Editing an antibody Fv against ThiS

The target was the bacterial sulfur carrier protein ThiS: MRIQLNGQPYDLPAEVDTVERLIQHLQLERRIVVVEHNRRVLEKEDHASAVLREGDALEIVHFVGGG

The starting Fv, with VH and VL each numbered sequentially: VH: QVQLQQSGPRLVRPSQTLSLTCAISGDSITSGYNLLSWIRQSPSRGLEWLGRTIVRVPGSNDYAVSVKSRITVNPDTSRNQFTLQLNSVTPEDTALYYCARLLSYPNQPSSSYWGQGTLVTVSS VL: QSALTQPASVSGSPGQSITISCTGTSSNVGGYEEISWYQQHPDKAPKVLLYDVSKRPSGVSSRFSGSKSGNTASLTISGLQAEDQADYHCSSLDSSKNWVFGGGTKLTVL

Predicted structure:
Amino acid sequence: MRIQLNGQPYDLPAEVDTVERLIQHLQLERRIVVVEHNRRVLEKEDHASAVLREGDALEIVHFVGGG
Amino acid sequence: QVQLQQSGPRLVRPSQTLSLTCAISGDSITSGYNLLSWIRQSPSRGLEWLGRTIVRVPGSNDYAVSVKSRITVNPDTSRNQFTLQLNSVTPEDTALYYCARLLSYPNQPSSSYWGQGTLVTVSS
Amino acid sequence: QSALTQPASVSGSPGQSITISCTGTSSNVGGYEEISWYQQHPDKAPKVLLYDVSKRPSGVSSRFSGSKSGNTASLTISGLQAEDQADYHCSSLDSSKNWVFGGGTKLTVL
């Protein structure tokens, strides 16, 4: 599956089919992140039910530099 | 290079709205995934993060629990600025206020940038 | 009261190493990697020294290092220099997505 991740094409294994699994795939599961899926900002509790599809647009921002 | 220049009042009366502006030069506010943040400092409380906005992720604003009911942070892309509005101020809001453009992933700037600070006194 | 506990002051001589502690709880330092250290000289804005426990932004000397164990983060400054005399603040994300800070540590270089 290919998505747009932070404005770049990104190829995913077939098992990475939810936002939660994408966060785990990126090794961000222990981080606080901001997630926008197809122009909708998600809450953390929505990550497991947000299904990824071919061509989906994701913005994932996590905090660096403390503030 | 990137510089943050603050402006706004130095004296605000209790119950009024504190409004501060942070103008960015040397880069566009729409560039990357920067954390456009407000932090204040007082002798009694030290440093306090107040909130932030991310221009490229509209609706992602986040605020400190202690001020969440009274605070708004907004970008103004046409003027390359972002603002703080803090409603219903009390003397406890007296502090040195900083704006900052802080590091984020995926498009990290090479360093963080802070404004010069604005000392705001809330008093009758 | 600060959410994170730092010593009020530390001192050292030029060339020595010193360590500043920052103790929180499992709801902040113990549970999150978003831990930062700031240097603040008098009348200046804070400057980020470390983020993500131990990472240095561009332009920060390798004399500054960081670590964490349990609920305590540590900043170590090696090869102490006169210009290191400043206030040092730690911060952490917490479970409410707030950035919480320590009360600060005044470092004196004798």
């Amino acid at each position: 599956m290919r998505i747009q991740l932070n404005g770049q094409p990104y190829d995913l294994p077939a098992e990475v089919d939810t936002v939660e699994r994408l966060i785990q795939h990126l090794q961000l599961e222990r981080r606080i992140v901001v997630v926008e899926h197809n122009r909708r900002v998600l809450e953390k509790e929505d990550h497991a039910s947000a299904v990824l599809r071919e061509g989906d647009a994701l913005e994932i921002v996590h905090f660096v530099g403390g503030g | 290079q990137v510089q943050l220049q603050q402006s706004g009042p130095r004296l605000v009366r209790p119950s009024q709205t504190l409004s501060l502006t942070c103008a960015i030069s040397g880069d566009s506010i729409t560039s990357g995934y920067n954390l456009l943040s407000w932090i204040r400092q007082s002798p009694s409380r030290g440093l306090e993060w107040l909130g932030r906005t991310i221009v490229r992720v509209p609706g992602s604003n986040d605020y400190a629990v202690s001020v969440k009911s009274r605070i708004t942070v907004n970008p103004d892309t046409s003027r390359n600025q972002f603002t703080l509005q803090l409603n219903s101020v009390t003397p406890e809001d007296t502090a040195l206020y900083y704006c900052a453009r802080l590091l984020s992933y995926p498009n990290q700037p090479s360093s963080s940038y802070w404004g010069q600070g604005t000392l705001v006194t809330v008093s009758s | 009261q600060s959410a994170l506990t730092q010593p009020a002051s530390v001192s050292g001589s030029p060339g020595q190493s010193i360590t500043i502690s920052c103790t929180g709880t499992s709801s902040n330092v113990g549970g999150y990697e978003e831990i930062s250290w700031y240097q603040q000289h008098p009348d200046k804005a804070p400057k980020v020294l470390l983020y993500d426990v131990s990472k240095r932004p561009s332009g920060v000397s390798s004399r500054f290092s960081g670590s964490k164990s349990g609920n305590t983060a540590s900043l170590t400054i090696s090869g102490l220099q006169a210009e290191d005399q400043a206030d040092y603040h730690c911060s952490s994300l917490d479970s409410s997505k707030n950035w919480v800070f320590g009360g600060g540590t005044k470092l004196t270089v004798l």

All structures and binding outcomes here came from a model's predictions, and none was measured experimentally.

Candidate 1 was VH P106N + VL G31R. In the starting design, which served as parent, VH P106 rested against target N6, while VL G31 had no stable contact. Computed binding went down. Neither new residue engaged the target, and VH W49 and L102 lost contacts with the target's terminal G67. The proline may have helped shape CDR-H3, though its effect was not isolated.

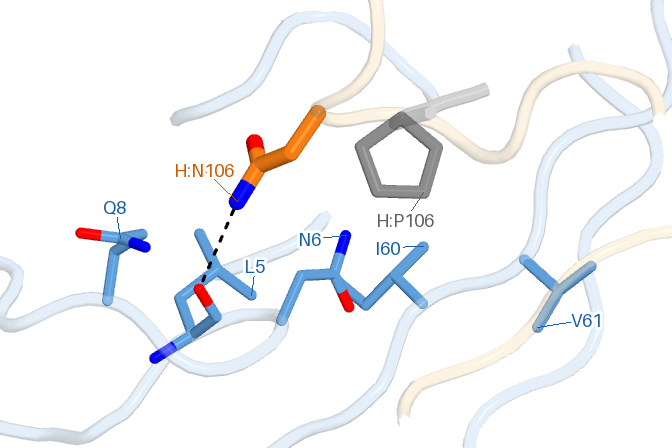
VH P106N near target N6, Q8 and V61, with the old side chain gray, the new one orange and target residues blue. Each close-up shows one of several predicted models, with close polar atoms joined by dashes; the discussion ignores those that don't recur across predictions.

Candidate 2 introduced lysines, VH R52K + S104K + Q108K. VH R52 had packed against target F63, VH S104 had grazed target V61, H62 and V64, and VH Q108 had no lasting partner. The calculation disfavored the set. The pose shifted, with VH K104 lying on target V61 and F63 and VH K52 only brushing target I32. The backbone hydrogen bond between VH Y105 and target H62 disappeared, perhaps because the longer neighboring side chain displaced the loop.

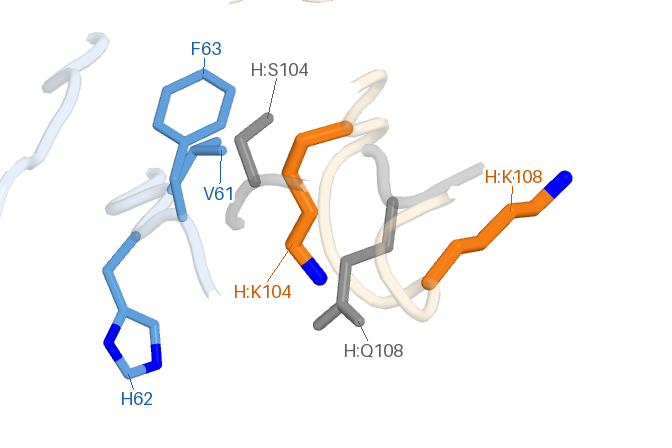
VH S104K + Q108K with target V61, H62 and F63, the parent overlaid on the new pose.

Candidate 3, VH I54V + P106G, shortened an isoleucine that skimmed target V34 and V61 and removed the proline on target N6. It was a poorer predicted binder. VH V54 made no stable contact, and VH G106 only grazed target H62 and V64. As in candidate 1, a more flexible CDR-H3 was a plausible cause.

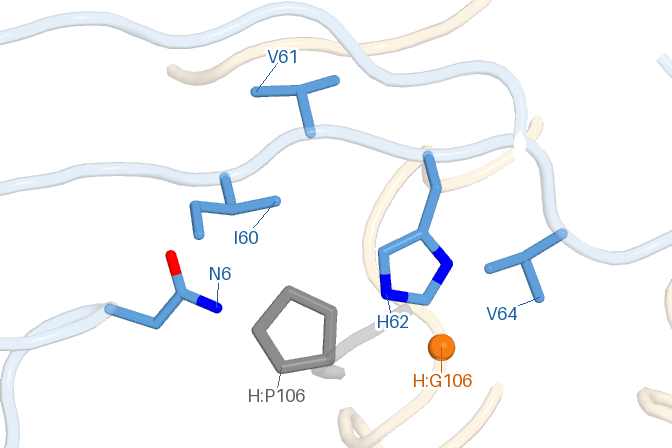
VH P106G beside target N6, H62 and V64.

Candidate 4 paired VH L35Y + VL Y51H. The leucine had touched target F63 and G67, and the tyrosine target V64. These edits were expected to reduce affinity. VL H51 kept its contact, but VH Y35 lay on target V34, V61 and F63, and VH S37 and W49 lost their hydrogen bonds to target G67. The larger ring may have unseated the target's tail despite new polar contacts elsewhere.

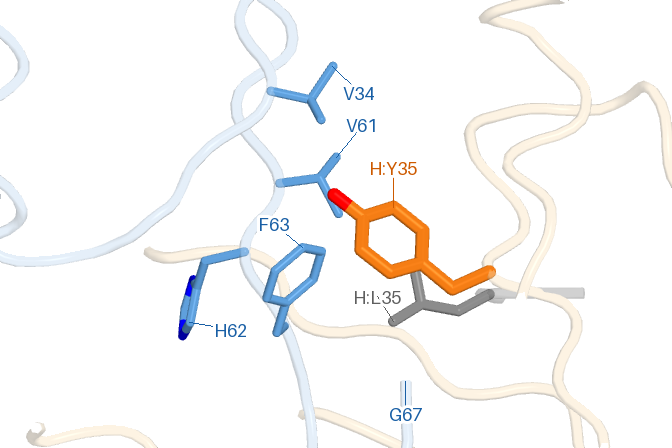
VH L35Y among target V34, V61, F63 and G67.

Candidate 5 was VH R52G + S60G + VL Y51A. The arginine had leaned on target F63, the serine lightly on target V34 and V41, and the tyrosine on target V64. Computed binding fell sharply. The model could not place the binder reliably, so no new contacts could be read. Stripping two large side chains may have removed too much support.

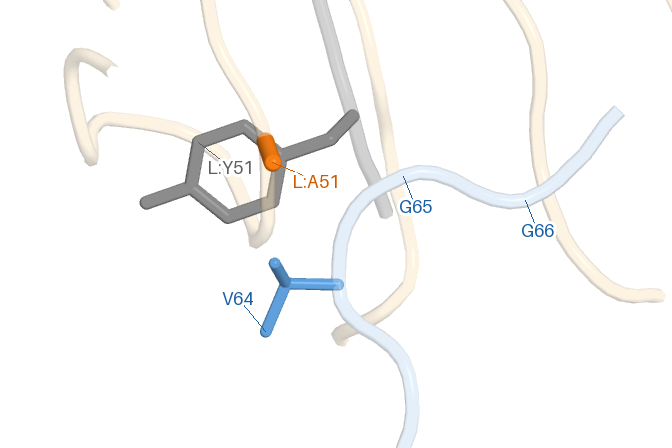
VL Y51A with target V64, G65 and G66.

Candidate 6 made the edits VH S104A + S111T. VH S104 had lightly touched target V61, H62 and V64, and VH S111 had no regular contact. The pair was computed to be favorable, and this candidate became the parent. The alanine still only grazed target V61 and H62, and the threonine found no partner. Elsewhere, VH R56 formed a salt bridge with target E59 and VL Y32 a hydrogen bond with target K44, so the benefit may have been indirect.

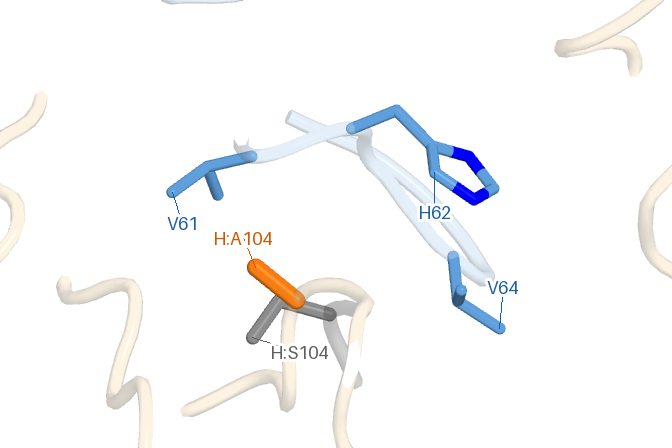
VH S104A next to target V61, H62 and V64.

Candidate 7 was VH R56Q + VL Y32W + Y51F. VH R56 had paired with target E59, VL Y32 had contacted target R31, I32 and K44, and VL Y51 had covered target V64. It was a better predicted binder and was carried forward as the parent. In a shifted pose, VH Q56 brushed target V41, VL W32 lay against target R30, and VL F51 stayed on target V64. VH Y33 moved its hydrogen bond from target E59 to E36. The new seating may have outweighed the lost salt bridge, but no single edit could be credited.

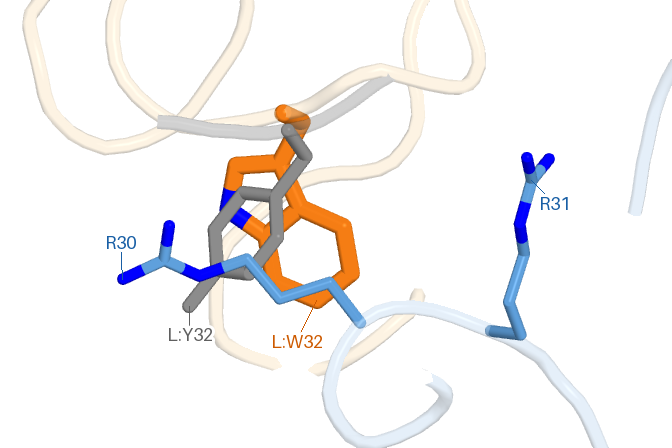
VL Y32W with target R30 and R31, the parent superposed on the new pose.

Candidate 8 combined VH Y33M + VL S36A + F51G. VH Y33 had packed against target V34 and V41 while hydrogen bonding to target E36. VL S36 had skimmed target G65 and G66, and VL F51 had covered target V64. Computed binding dropped. The pose moved, with the methionine on target V34 and V61 and both new VL residues making only faint contact. Losing the tyrosine hydroxyl and the ring over target V64 could each have contributed.

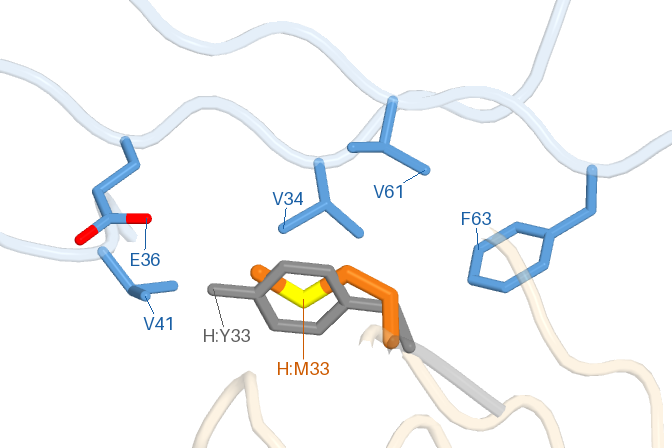
VH Y33M facing target V34, E36, V41 and V61.

Candidate 9, VH A104S + VL F51Y, restored two starting residues. In the parent, the alanine sat against target V61 and F63 and the phenylalanine against target V64. Computed binding was essentially unchanged, and the parent was kept. Both replacements made the same contacts as before, suggesting that these sites had room for a hydroxyl without needing one.

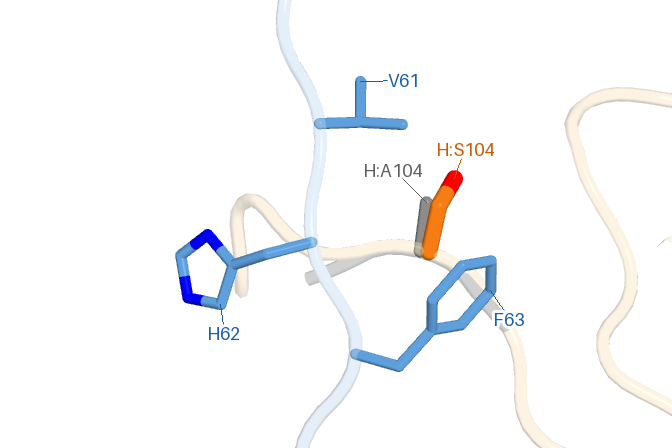
VH A104S alongside target V61, H62 and F63.

Candidate 10 was VH Y33F + VL L93F. The tyrosine had touched target V34 and V41 and hydrogen bonded to target E36, and the leucine had met target I32. The calculation strongly disfavored the pair. VH F33 spread onto target V61 and F63 but could not form the hydrogen bond. VL F93 stayed on target I32, while VH L35 and R52 lost it. The missing hydroxyl, crowding around target I32, or both may have been responsible.

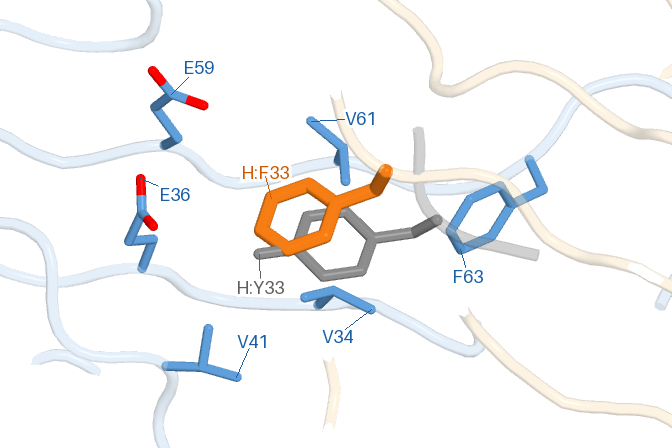
VH Y33F with target V34, E36, V41, V61 and F63.

Candidate 11 carried VH S37D + G59Y. The serine had hydrogen bonded to the backbone of target G67, and the glycine had grazed target E43 and K44. This was a much poorer predicted binder. VH D37 held no stable contact, VH Y59 only brushed target E43, and VH L35 and R52 let go of target G67. An aspartate here may have repelled the target's terminal carboxylate.

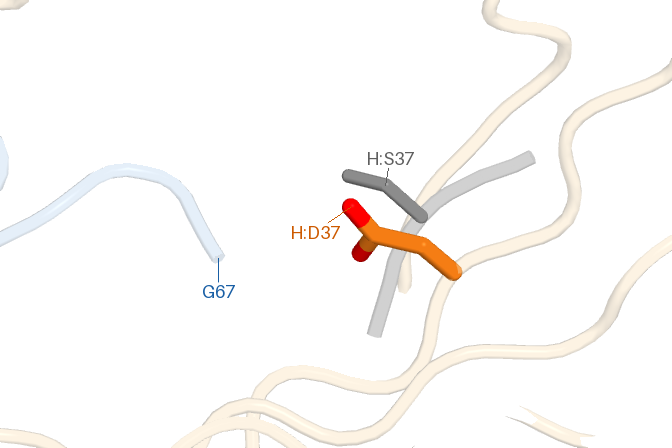
VH S37D and target G67.

Candidate 12 was VH R52D + VL S36K + W99R. VH R52 had touched target I32 and hydrogen bonded to target G67. VL S36 had skimmed target G65 and G66, and VL W99 had lain against target G66 and G67. The combination was computed to be unfavorable. VH D52 and VL R99 had no lasting contacts, and VL K36 just reached target G65. The tail probably suffered from losing both a hydrogen bond donor and a flat aromatic wall.

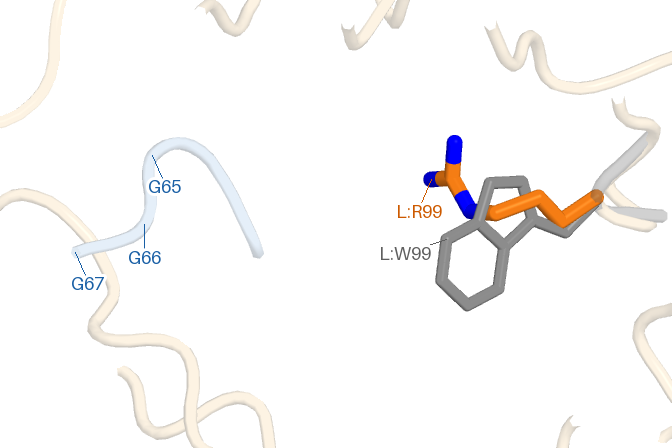
VL W99R beside target G65, G66 and G67.

Candidate 13, VH R52S + V57A, trimmed the arginine that held target I32 and G67 and the valine that covered target V34 and V41. It was expected to reduce affinity substantially. The serine made no stable contact, the alanine scarcely reached target V41, and VH L35 came away from target I32 and G67. Both replacements were likely too short to do the same work.

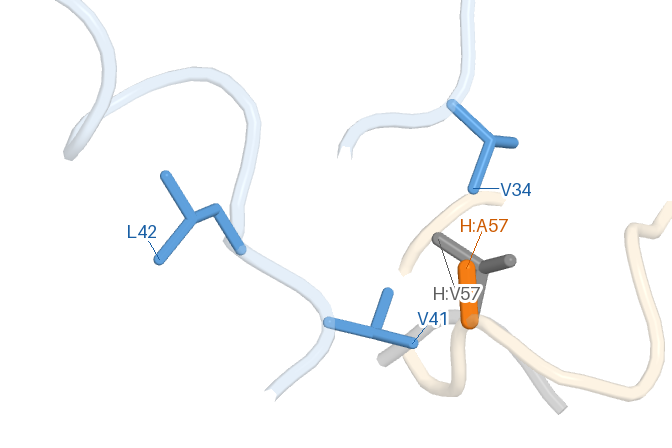
VH V57A near target V34, V41 and L42.

Candidate 14 was VH Y105K + VL W32Y + F51Y. VH Y105 had packed against target H62 and V64, with a backbone hydrogen bond to the histidine. VL W32 had touched target R30, and VL F51 target V64. Computed binding went up, making this the parent. The restored VL tyrosines kept those partners, while VH K105 only grazed target V61. VH L102 gained target V64, and VH Y33 gained packing on target V61 and a hydrogen bond to target E59. The lysine's own contacts did not explain the gain, which may have come from its neighbors settling differently.

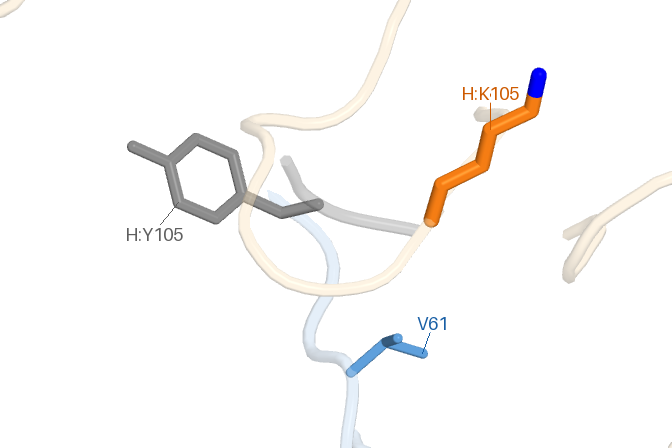
VH Y105K with target V61, the parent overlaid on the new pose.

Candidate 15 joined VH N34D + L35S + VL W99R. The asparagine had brushed target F63, the leucine had bridged target I32, F63 and G67, and the tryptophan had lined target G66 and G67. The set was computed to be highly unfavorable. VH D34 remained peripheral, VH S35 kept only target F63, and VL R99 only target G66. Loss of nonpolar packing around the tail was the likely cost.

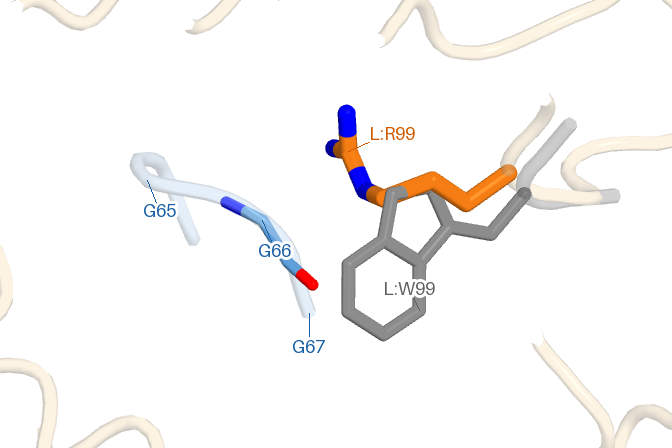
VL W99R with target G65, G66 and G67.

Candidate 16 was VH L35I + S37Y + P109N. The leucine had contacted target I32, F63 and G67, the serine had hydrogen bonded to target G67, and the proline had skimmed target V64. It was disfavored by the calculation. VH I35 kept the same partners, and VH N109 had none. VH Y37 pressed on target G66 and G67 without the hydrogen bond, and VL Y38 lost its bond to target G65. The ring may have crowded the end of the pocket.

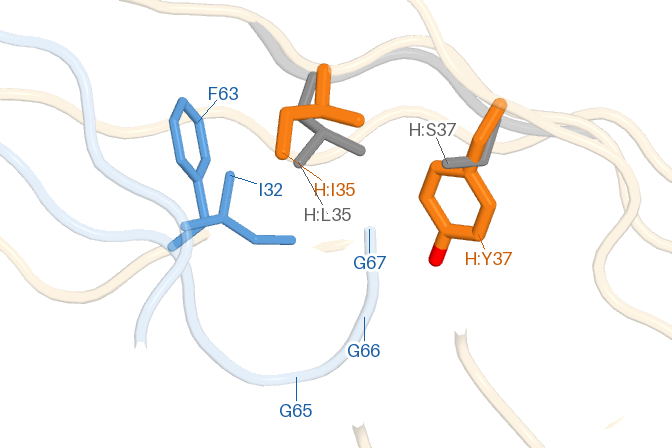
VH L35I + S37Y around target I32, F63, G66 and G67.

Candidate 17 was VH L102E + VL E34Y + W99K. VH L102 had run along target F63 through G66, VL E34 had touched target V64 and hydrogen bonded to target G65, and VL W99 had flanked target G66 and G67. Computed binding stayed about level, and the parent was retained. VH E102 hydrogen bonded to the target backbone from V64 through G67, and VL K99 to that of target G65 and G67. VL Y34 turned to target Q27, R30 and R31. Glycine leaves its backbone accessible, so these polar contacts may have offset the lost nonpolar packing.

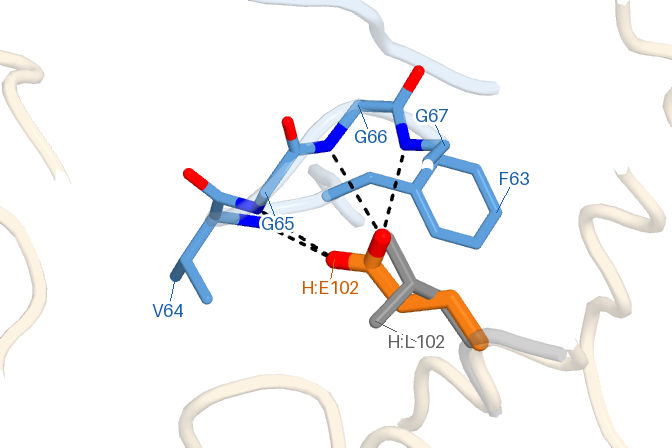
VH L102E along target F63 through G67.

Candidate 18, VH I54W + VL L93Y, enlarged the isoleucine on target V34 and F63 and the leucine on target I32. It was a far poorer predicted binder. VH W54 met target I32 and V34 but left target F63, while VL Y93 remained on target I32. VH L35 lost that isoleucine, and VH Y33 its hydrogen bond to target E59. As in candidate 10, aromatic bulk may have overfilled this patch.

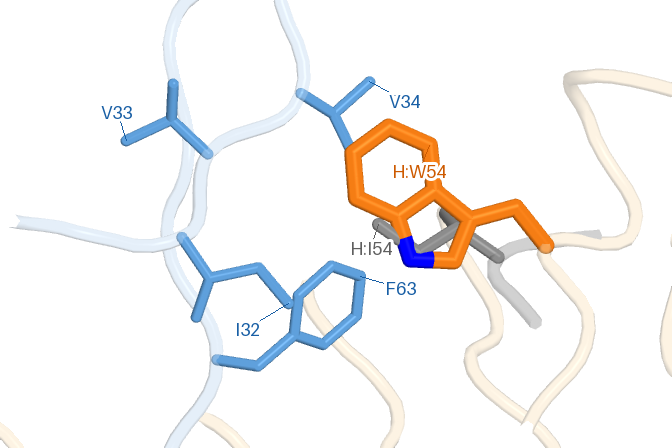
VH I54W among target I32, V34 and F63.

The best design was candidate 14, a far better predicted binder than the start. It carried VH R56Q + S104A + Y105K + S111T, with VL back at its starting sequence: VH: QVQLQQSGPRLVRPSQTLSLTCAISGDSITSGYNLLSWIRQSPSRGLEWLGRTIVQVPGSNDYAVSVKSRITVNPDTSRNQFTLQLNSVTPEDTALYYCARLLAKPNQPSTSYWGQGTLVTVSS VL: QSALTQPASVSGSPGQSITISCTGTSSNVGGYEEISWYQQHPDKAPKVLLYDVSKRPSGVSSRFSGSKSGNTASLTISGLQAEDQADYHCSSLDSSKNWVFGGGTKLTVL

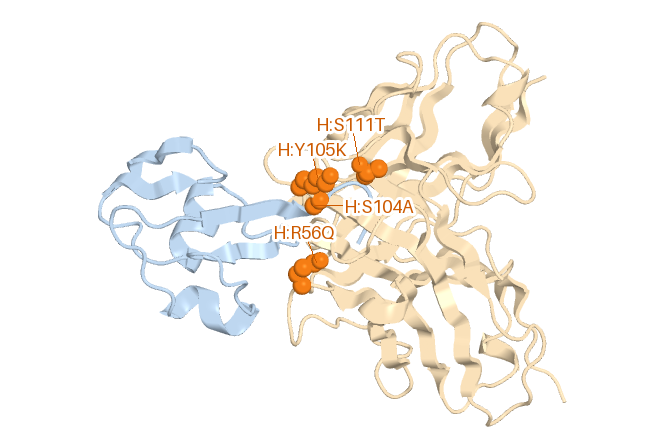
The final complex, with the target pale blue, the binder pale orange and side chains that differ from the start as orange spheres.

Overall, the predictions favored a close-fitting pocket for the target's glycine tail. A small VH S37, together with VH W49 and R52, hydrogen bonded to target G67, while VL E34 and Y38 held the backbone of target G65. VH L35, VH L102 and VL W99 supplied the walls. A more polar lining was tolerated in the candidate where it made new backbone hydrogen bonds.

On the target's nonpolar patch of I32, V34, V41, V61 and F63, the calculation favored medium aliphatic side chains at VH 35, 54 and 57 and VL 93, with alanine or serine at VH 104. It also favored tyrosine at VH 33 to reach target E36 and E59, proline at VH 106 by target N6, and tyrosine or phenylalanine at VL 51 over target V64. At the rim, VL D52 paired with target R31 and VH D62 with target K44.

The disfavored candidates replaced VH R52, Y33 or P106, put acid or bulk at VH 37, placed arginine at VL 99, or added rings at VH 35, VH 54 or VL 93. Because those edits always came with others, the predictions argued against the combinations more firmly than against any one substitution.